# Fitting an antibody to a ferredoxin surface

How does an antibody grip a surface with few large side chains to hold? This site, on a ferredoxin from the DPANN group, is rich in alanine, glycine and cysteine, with some larger aliphatic and polar residues among them. Every structure and outcome here comes from computer prediction, and none is measured.

Target: MTIKIQHDRPNCIGCAACAAVAPEFWSMHEDGKSDLKNAKPAANGGTELEIEEKDFELNKSAAEACPVNVIRVFKNGEKIV

Starting antibody Fv: VH: QVQLQESGPGLVKPSQTLSLTCTVSGGSSSESKYYYSWIRQPPGKGLEWIGVIFNRDVAQYSPSLKSRVSISWDTSKNQFSLKLSSVTPADTAVYYCAREVRLNGIKTIDYWGQGTMVTVSS VL: QSALTQPPSVSGTPGQSVTISCAGANNEGGPVNYVSWYQQLPGTAPKLMIYKVNLRLSGIPDRFSGSKSGNTASLTISGLQAEDEADYYCASYGRGTSLVFGTGTKLTVL

A model of the two together, with the target as the first chain:
Amino acid sequence: MTIKIQHDRPNCIGCAACAAVAPEFWSMHEDGKSDLKNAKPAANGGTELEIEEKDFELNKSAAEACPVNVIRVFKNGEKIV
Amino acid sequence: QVQLQESGPGLVKPSQTLSLTCTVSGGSSSESKYYYSWIRQPPGKGLEWIGVIFNRDVAQYSPSLKSRVSISWDTSKNQFSLKLSSVTPADTAVYYCAREVRLNGIKTIDYWGQGTMVTVSS
Amino acid sequence: QSALTQPPSVSGTPGQSVTISCAGANNEGGPVNYVSWYQQLPGTAPKLMIYKVNLRLSGIPDRFSGSKSGNTASLTISGLQAEDEADYYCASYGRGTSLVFGTGTKLTVL
Repeated sequence: MTIKIQHDRPNCIGCAACAAVAPEFWSMHEDGKSDLKNAKPAANGGTELEIEEKDFELNKSAAEACPVNVIRVFKNGEKIV
Repeated sequence: QVQLQESGPGLVKPSQTLSLTCTVSGGSSSESKYYYSWIRQPPGKGLEWIGVIFNRDVAQYSPSLKSRVSISWDTSKNQFSLKLSSVTPADTAVYYCAREVRLNGIKTIDYWGQGTMVTVSS
Repeated sequence: QSALTQPPSVSGTPGQSVTISCAGANNEGGPVNYVSWYQQLPGTAPKLMIYKVNLRLSGIPDRFSGSKSGNTASLTISGLQAEDEADYYCASYGRGTSLVFGTGTKLTVL
């Protein structure tokens, strides 16, 4: 079971919803955009992180709270959000 | 279809806490994609977003009101509430509850309550 | 805390077109602030007309159209009718908030 989060950080507008929903995974950077904690660099200035199954629902909720769809969650390669 | 109805006192004295309830009725999804917010409009003035509740325990508030506002959800009654403390006449407004939904990948407000006028006066 | 500026009023005669601007400070680093438009008839709650810049909600006449160029979104009402007389608000998501409303525009049909 592979669960991956991708964050399209360059397109983040800084609404802070993800950090409010899932503060253990998301925080707000001083530039006004959110950061996915412990994430690795990904294409186009974004970041990505593999997570455990127990954290899937929490990060799915964080992605759904994002008003502009810059947080994506994949389960076994299938885009869930 | 969803309906939103505000209820609460129309008159509140300065320094007291304004307390409003929004009853959500009609079909709602079991998915966590619907969020509920409060917006206000002083007489003759524009719309001001107050805050949103993302799920039953998590809310986000306007920075200008954050120190005085709380929004909470009551699952047993399918209601969410606004409390605004230490009110002044500047808090006089029509208060709306609203539902946020994702349409074509973007959150927007698709349903508004009818609004309830709250006057803050001695 | 409004970051979206609209003209206070616009006017037109029946059959004409009017355009309401919504100018934002889009220097926050995101590629798009997705603008929505709300109509507020006198004494009523706002209602959603247009979302994601230019998508009409079902039931909204096609004489209402939206566009965006740079930091400015526009609502255009063609074939103006007396019942279009209302207040119009743009809205977009902003830094640290869920939704930011524009300053509002009163449309008068002469």

Antibody residues are marked HC or LC for the heavy or light chain and are numbered sequentially along each. Unmarked residues belong to the target. Each trial edits the parent sequence, the best design up to that point.

## Trial 1

LC Gly96 shares a backbone hydrogen bond with Gly14, LC Thr97 grazes Cys15, and LC Gly30 has no stable contact. What does LC Gly30Glu + LC Gly96Phe + LC Thr97Glu do?

Computed binding goes down. No reliable pose emerges, so the cause stays open.

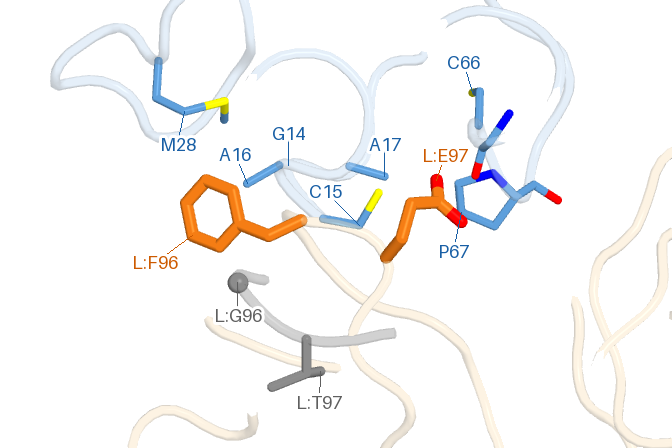
LC Gly96Phe + LC Thr97Glu is overlaid on the parent pose near Gly14, Cys15 and Met28, with old side chains gray, new ones orange and target residues blue. In every panel, a dashed line is a polar contact in that particular model; some don't hold up in repeat predictions, and the text doesn't count them.

## Trial 2

LC Tyr34 rests on Val68, LC Tyr93 covers Ile13 and Pro67, and LC Asn33 brushes Ile13. How does LC Asn33Leu + LC Tyr34Asp + LC Tyr93Glu fare?

It lowers computed binding and leaves the placement uncertain. Carboxylates, which are costly to take out of water, probably suit this nonpolar patch poorly.

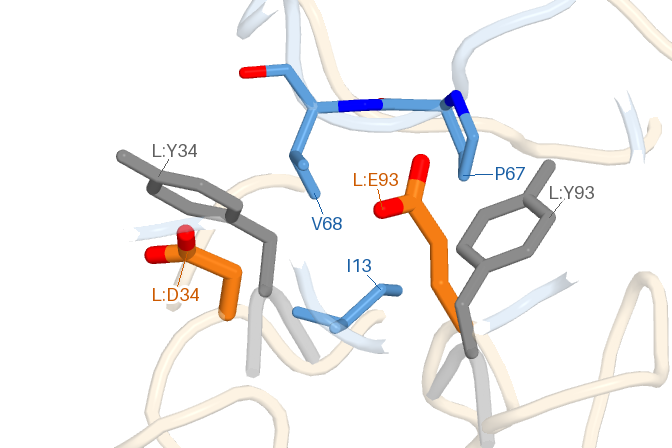
LC Tyr34Asp + LC Tyr93Glu is overlaid on the parent pose beside Ile13, Pro67 and Val68.

## Trial 3

HC Phe54 lies against Ala17, Val21 and Ala65, LC Pro31 skims Asn11, and LC Tyr93 meets Ile13 and Pro67. What follows from HC Phe54Leu + LC Pro31Tyr + LC Tyr93Pro?

Computed binding drops, with no dependable pose. Removing two aromatic rings from the interface is a plausible cause.

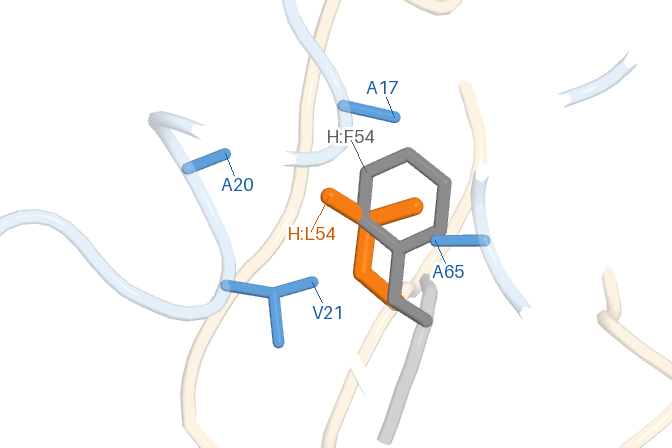
HC Phe54Leu is overlaid on the parent pose near Ala17, Val21 and Ala65.

## Trial 4

HC Tyr35 leans on Ala65, LC Gly94 just reaches Gly14 and Cys15, and LC Glu28 has no lasting contact. What about HC Tyr35Arg + LC Glu28Asp + LC Gly94Leu?

Computed binding goes down, and the complex is unresolved. A charge beside Ala65 or crowding at the former glycine could be responsible.

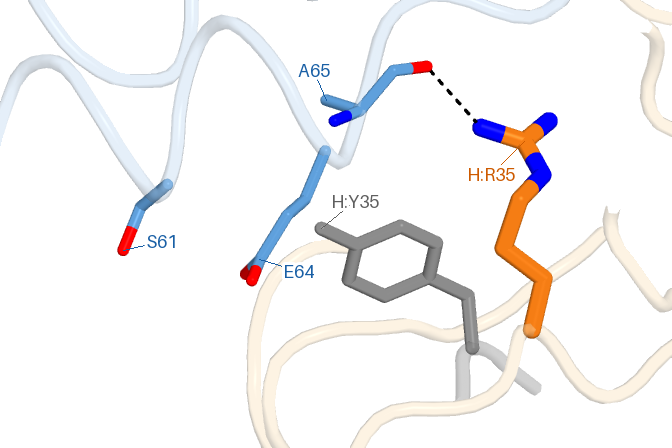
HC Tyr35Arg appears with Ser61, Glu64 and Ala65.

## Trial 5

HC Tyr35 touches Ala65, HC Gln60 hydrogen-bonds to the Cys15 backbone, and the LC Gly29 backbone bonds to Lys33. Where does HC Tyr35Thr + HC Gln60Met + LC Gly29Val lead?

Computed binding goes up, and this becomes the parent sequence. HC Met60 lies across Ala16, Ala17 and Ala20, while the other two positions lose their steady contacts. A flexible nonpolar chain seems well matched to alanine methyl groups, though its contribution is not isolated.

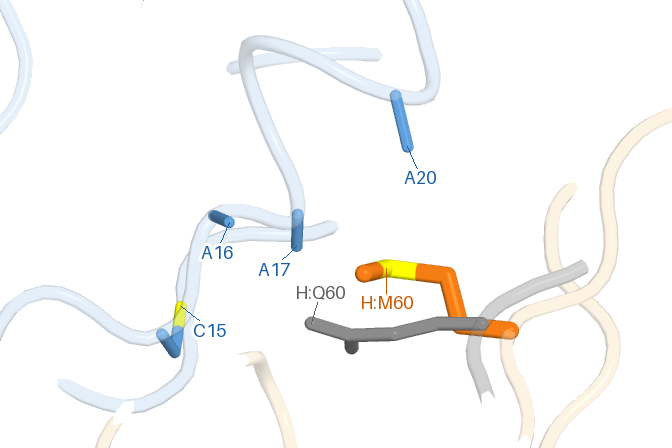
HC Gln60Met appears with Cys15, Ala16, Ala17 and Ala20.

## Trial 6

HC Ser32 hydrogen-bonds to Glu64, and LC Tyr93 sits on Pro67. What happens with HC Ser32Tyr + LC Tyr93Val?

Computed binding falls sharply, with no trustworthy pose. Tyrosine may be too bulky to reproduce the serine's bond, and valine too short to cover Pro67.

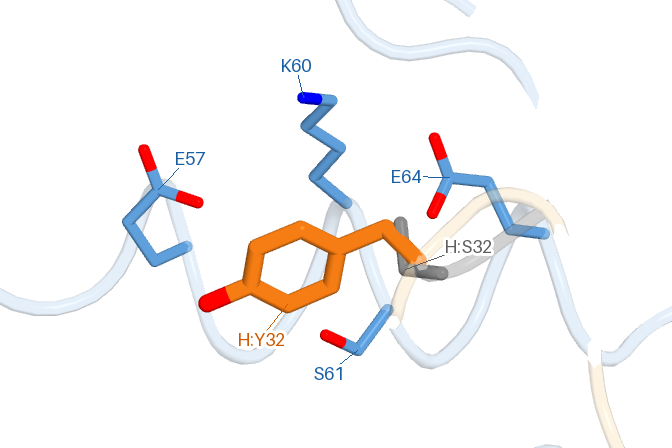
HC Ser32Tyr appears with Lys60, Ser61 and Glu64.

## Trial 7

HC Ile106 contacts Val68, and LC Tyr93 contacts Pro67. HC Lys107 lies along Ala65 and Pro67, hydrogen-bonding to the backbones of Glu64 and Pro67. What comes of HC Ile106Val + HC Lys107Arg + LC Tyr93Phe?

Computed binding goes far down, and the antibody cannot be placed reliably. All three edits are conservative, so exact shape or hydrogen bonding may matter here.

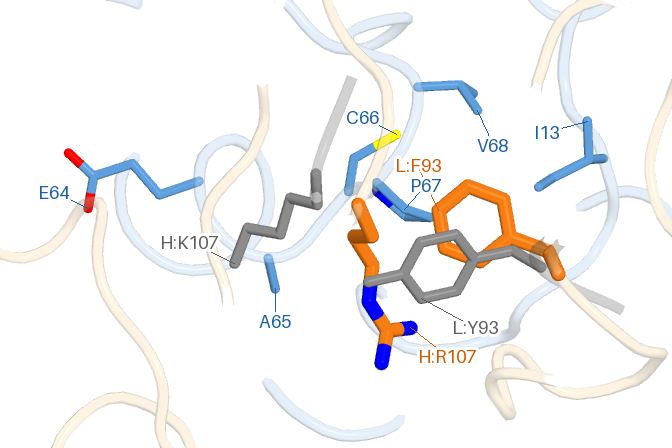
HC Lys107Arg + LC Tyr93Phe is overlaid on the parent pose near Ile13, Glu64 and Pro67.

## Trial 8

LC Gly96 bonds to Gly14 backbone to backbone, while LC Gly30 and LC Leu55 lack stable contacts. How does LC Gly30Glu + LC Leu55Asn + LC Gly96Phe fare?

Computed binding rises, and the edits are kept. LC Phe96 retains the bond and adds packing against Met28, a natural partner for a ring. Two of these edits also appear in trial 1, so their effect seems to depend on the surrounding sequence.

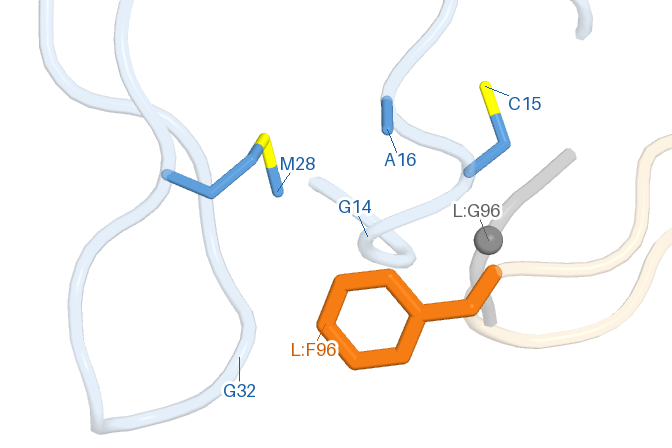
LC Gly96Phe appears with Gly14, Ala16 and Met28.

## Trial 9

HC Arg56 lies against Leu58 and Ser61, LC Pro31 meets Ile13, and HC Glu31 has no steady partner. What does HC Glu31Ala + HC Arg56Asn + LC Pro31Ile do?

Computed binding holds about level, so the parent sequence stays. HC Asn56 touches Ser61 and bonds to the Val21 backbone, while LC Ile31 leaves Ile13. Glu64 trades its hydrogen bond from HC Ser32 to HC Asn55, LC Thr97 gains a backbone bond with Cys15, and HC Met60 loses Ala20. These changes may cancel.

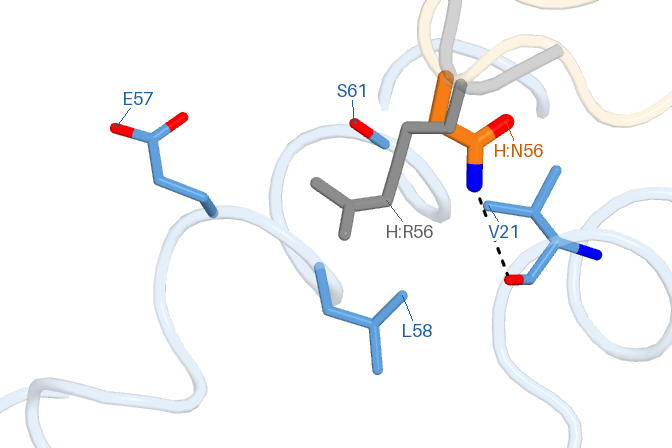
HC Arg56Asn appears with Val21, Leu58 and Ser61.

## Trial 10

HC Phe54 spans Ala17, Val21 and Ala65, HC Asn55 hydrogen-bonds to Ser61, and LC Tyr93 covers Pro67. What follows from HC Phe54Ile + HC Asn55Phe + LC Tyr93Trp?

Computed binding drops steeply. HC Ile54 keeps only Ala65, HC Phe55 finds no stable partner, and HC Arg56 leaves Leu58 and Ser61. LC Trp93 reaches Ile13, Pro67 and Val68, but the losses along the target's helices probably outweigh that.

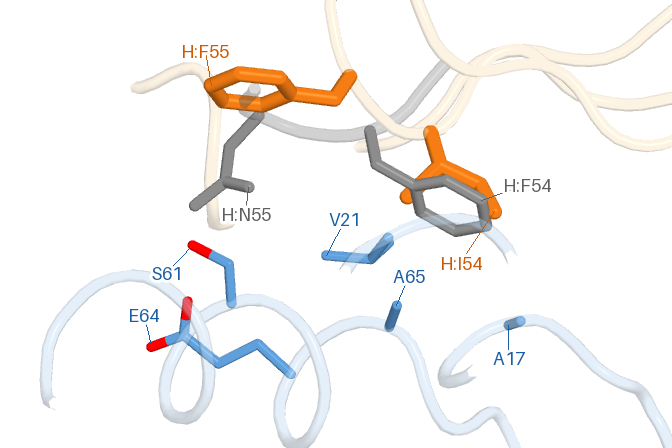
HC Phe54Ile + HC Asn55Phe appears with Ala17, Val21, Ser61 and Ala65.

## Trial 11

HC Val58 touches Ala20 and Val21, LC Tyr34 touches Val68, and LC Arg95 touches Gly32. What about HC Val58Ala + LC Tyr34Ser + LC Arg95Leu?

Computed binding goes far down. The antibody adopts a different pose, with LC Leu95 against Arg72 and Phe74 and the two other edited residues out of steady contact. Trimming those two may remove support for the original placement.

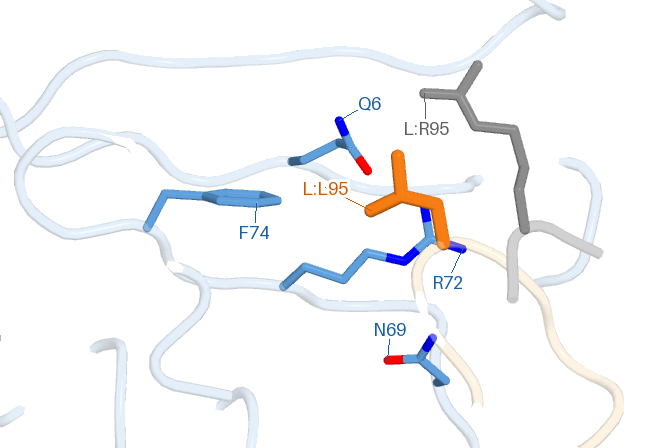
LC Arg95Leu appears near Arg72 and Phe74, with the parent antibody overlaid on the new pose.

## Trial 12

HC Lys107 bonds to the Glu64 backbone and holds Pro67, LC Tyr34 meets Val68, and LC Phe96 engages Gly14 and Met28. Where does HC Lys107Arg + LC Tyr34Trp + LC Phe96Leu lead?

The result is a large fall in computed binding. HC Arg107 keeps Pro67 but bonds to the backbone of Ala65 instead of Glu64. LC Trp34 keeps Val68, LC Leu96 keeps only Gly14, and HC Arg56 loses Ser61. Trial 7 shares the arginine edit, which suggests, without proving, that lysine's compact tip fits better.

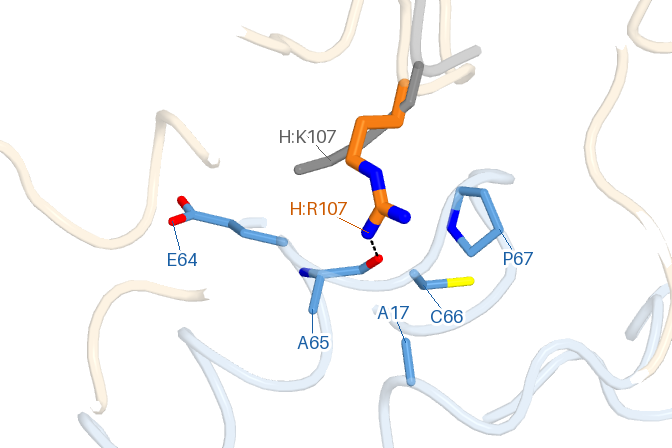
HC Lys107Arg appears with Glu64, Ala65 and Pro67.

## Trial 13

HC Arg56 rests on Leu58 and Ser61, and LC Phe96 engages Gly14 and Met28. What happens with HC Arg56Asn + LC Phe96Asn?

Computed binding hardly moves, and the parent sequence stands. HC Asn56 only grazes Val21, while LC Asn96 loses Met28 but keeps the Gly14 backbone bond. The ring's packing therefore looks dispensable, and it may not explain trial 8.

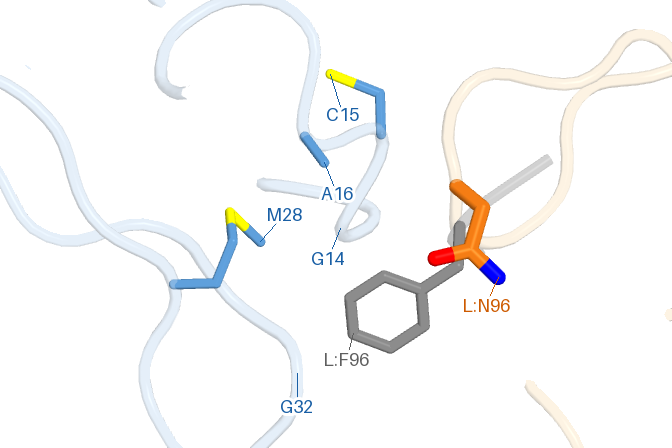
LC Phe96Asn appears with Gly14, Ala16 and Met28.

## Trial 14

HC Asn55 hydrogen-bonds to Ser61, and HC Gly105 skims Pro67, Val68 and Asn69. What comes of HC Asn55Asp + HC Gly105Ala?

Computed binding plunges, leaving no reliable pose. The aspartate may repel Glu64, or the antibody loop may need glycine's small size and flexibility.

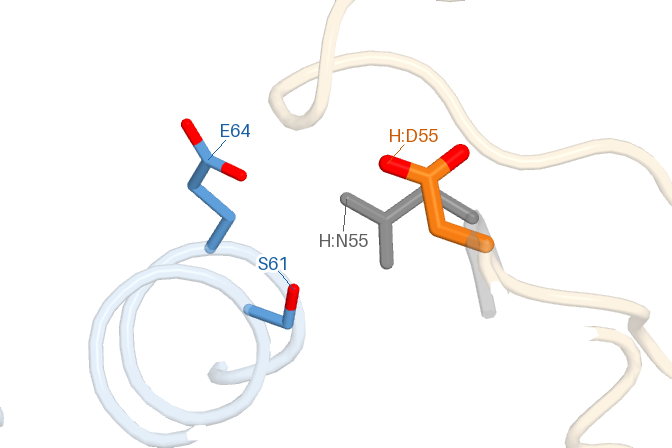
HC Asn55Asp is overlaid on the parent pose beside Ser61 and Glu64.

## Trial 15

Neither HC Glu100 nor HC Val101 steadily touches the target. What does HC Glu100Ala + HC Val101Ala do?

Computed binding goes up, and both edits carry forward. The alanines make no stable contact either. Elsewhere, LC Tyr93 regains Ile13, HC Ser32 loses its Glu64 bond, and HC Arg56 leaves Leu58. These contacts do not explain the gain.

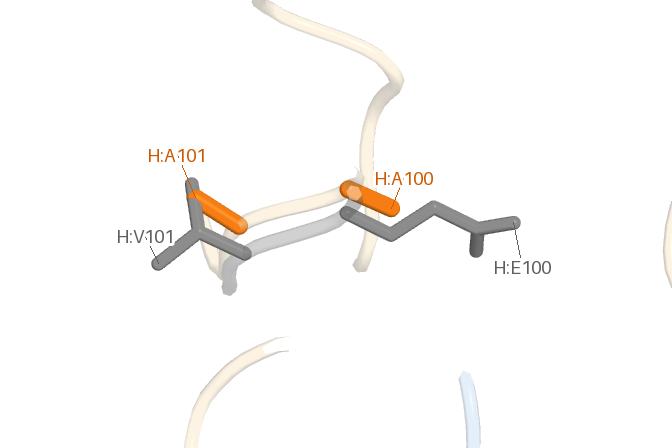
HC Glu100Ala + HC Val101Ala is shown with no target residue near enough to draw.

## Trial 16

LC Thr97 brushes Cys15, while HC Asp57, LC Leu57 and LC Ser98 lack steady contacts. How does HC Asp57Arg + LC Leu57Ala + LC Thr97Glu + LC Ser98Pro fare?

It raises computed binding and becomes the parent sequence. LC Pro98 settles against Cys15, which LC Glu97 grazes. HC Arg57 just reaches Val21 and Leu58, and LC Ala57 remains unengaged. HC Asn55 gains packing and a hydrogen bond with Ser61, and LC Tyr34 adds Ile13. Proline may steady its loop, but the credit cannot be divided.

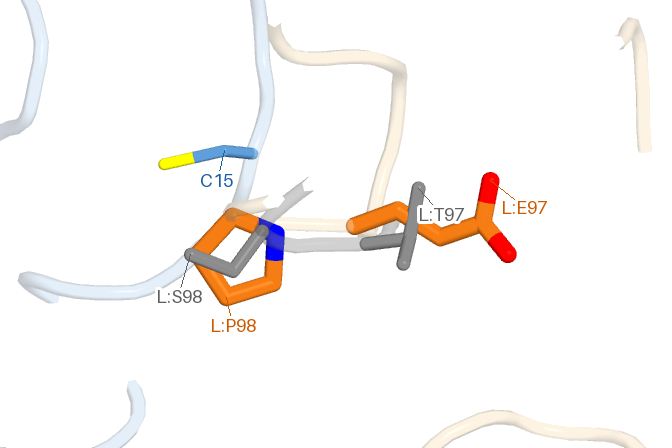
LC Thr97Glu + LC Ser98Pro appears with Cys15.

## Trial 17

Neither LC Pro31 nor LC Leu99 has a stable target contact at this point. What follows from LC Pro31Ile + LC Leu99Tyr?

Computed binding goes down. Neither new residue engages the target, and packing is lost between HC Asn55 and Ser61, LC Arg95 and Gly32, and LC Pro98 and Cys15. LC Tyr93 adds Val68. An indirect shift of the loops could be responsible.

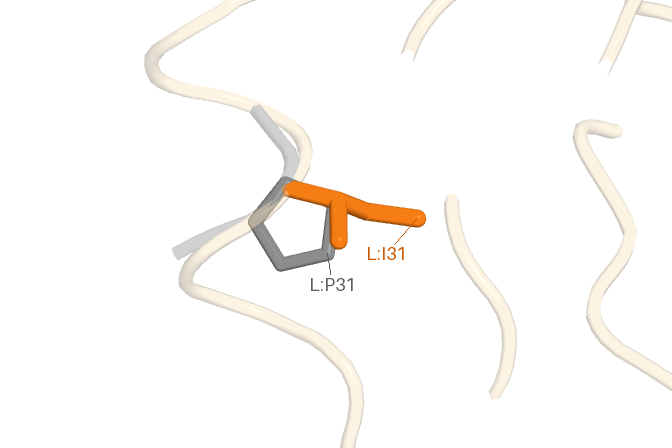
LC Pro31Ile is shown with no target residue near enough to draw.

## Trial 18

HC Phe54 spans Ala17, Val21 and Ala65, and LC Tyr93 covers Ile13 and Pro67. What about HC Phe54Trp + LC Tyr93Asn?

Computed binding falls sharply. HC Trp54 keeps the same partners, but LC Asn93 loses Pro67. Packing also disappears between HC Asn55 and Ser61, HC Val58 and Ala20, and LC Pro98 and Cys15. Uncovering Pro67 may be costly, or the larger ring may displace its neighbours.

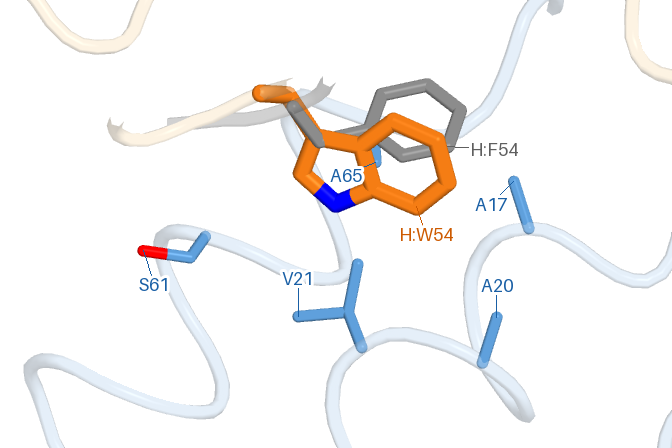
HC Phe54Trp appears with Ala17, Ala20, Val21 and Ala65.

## The resulting design

The best design comes from trial 16 and includes the edits of trials 5, 8 and 15. Its computed binding is far above that of the starting antibody, and its interface is confidently predicted.

Final Fv: VH: QVQLQESGPGLVKPSQTLSLTCTVSGGSSSESKYTYSWIRQPPGKGLEWIGVIFNRRVAMYSPSLKSRVSISWDTSKNQFSLKLSSVTPADTAVYYCARAARLNGIKTIDYWGQGTMVTVSS VL: QSALTQPPSVSGTPGQSVTISCAGANNEVEPVNYVSWYQQLPGTAPKLMIYKVNNRASGIPDRFSGSKSGNTASLTISGLQAEDEADYYCASYGRFEPLVFGTGTKLTVL

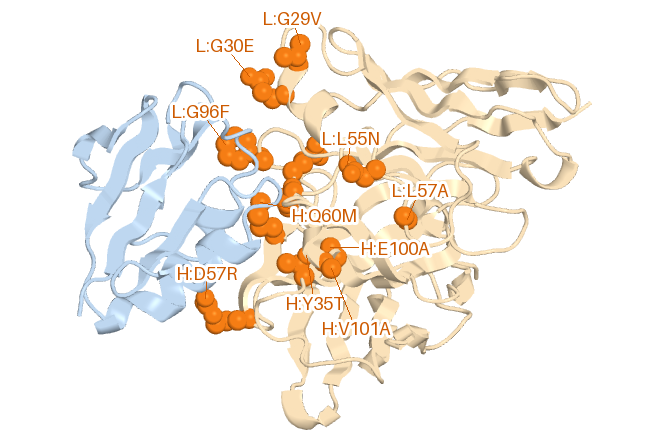
The whole final complex shows the target in pale blue and the antibody in pale orange, with side chains that differ from the start as orange spheres.

## What this target wants

The predictions favor nonpolar cover over the target's helices: HC Phe54 on Ala17, Val21 and Ala65, HC Val58 on Ala20 and Val21, and HC Met60 across Ala16, Ala17 and Ala20. Beside them, the neutral amide of HC Asn55 bonds to Ser61.

Around Ile13, Pro67 and Val68, they favor the rings of LC Tyr34 and LC Tyr93 and the aliphatic HC Ile106. Exposed backbone supplies much of the polar grip, with HC Arg102 bonding to Ala63, Glu64 and Cys66, and HC Lys107 to Glu64 and Pro67. LC Pro98 covers Cys15, and LC Phe96 holds Gly14 through a backbone bond that other residues can also make.

Because edits come in groups, the warnings are inferences. Computed binding goes down in every trial that replaces HC Phe54, HC Asn55, HC Lys107, LC Tyr34 or LC Tyr93, even with a similar residue. The predictions favor preserving these, keeping carboxylates off the nonpolar patch around Pro67, and seeking gains at the margins of the interface.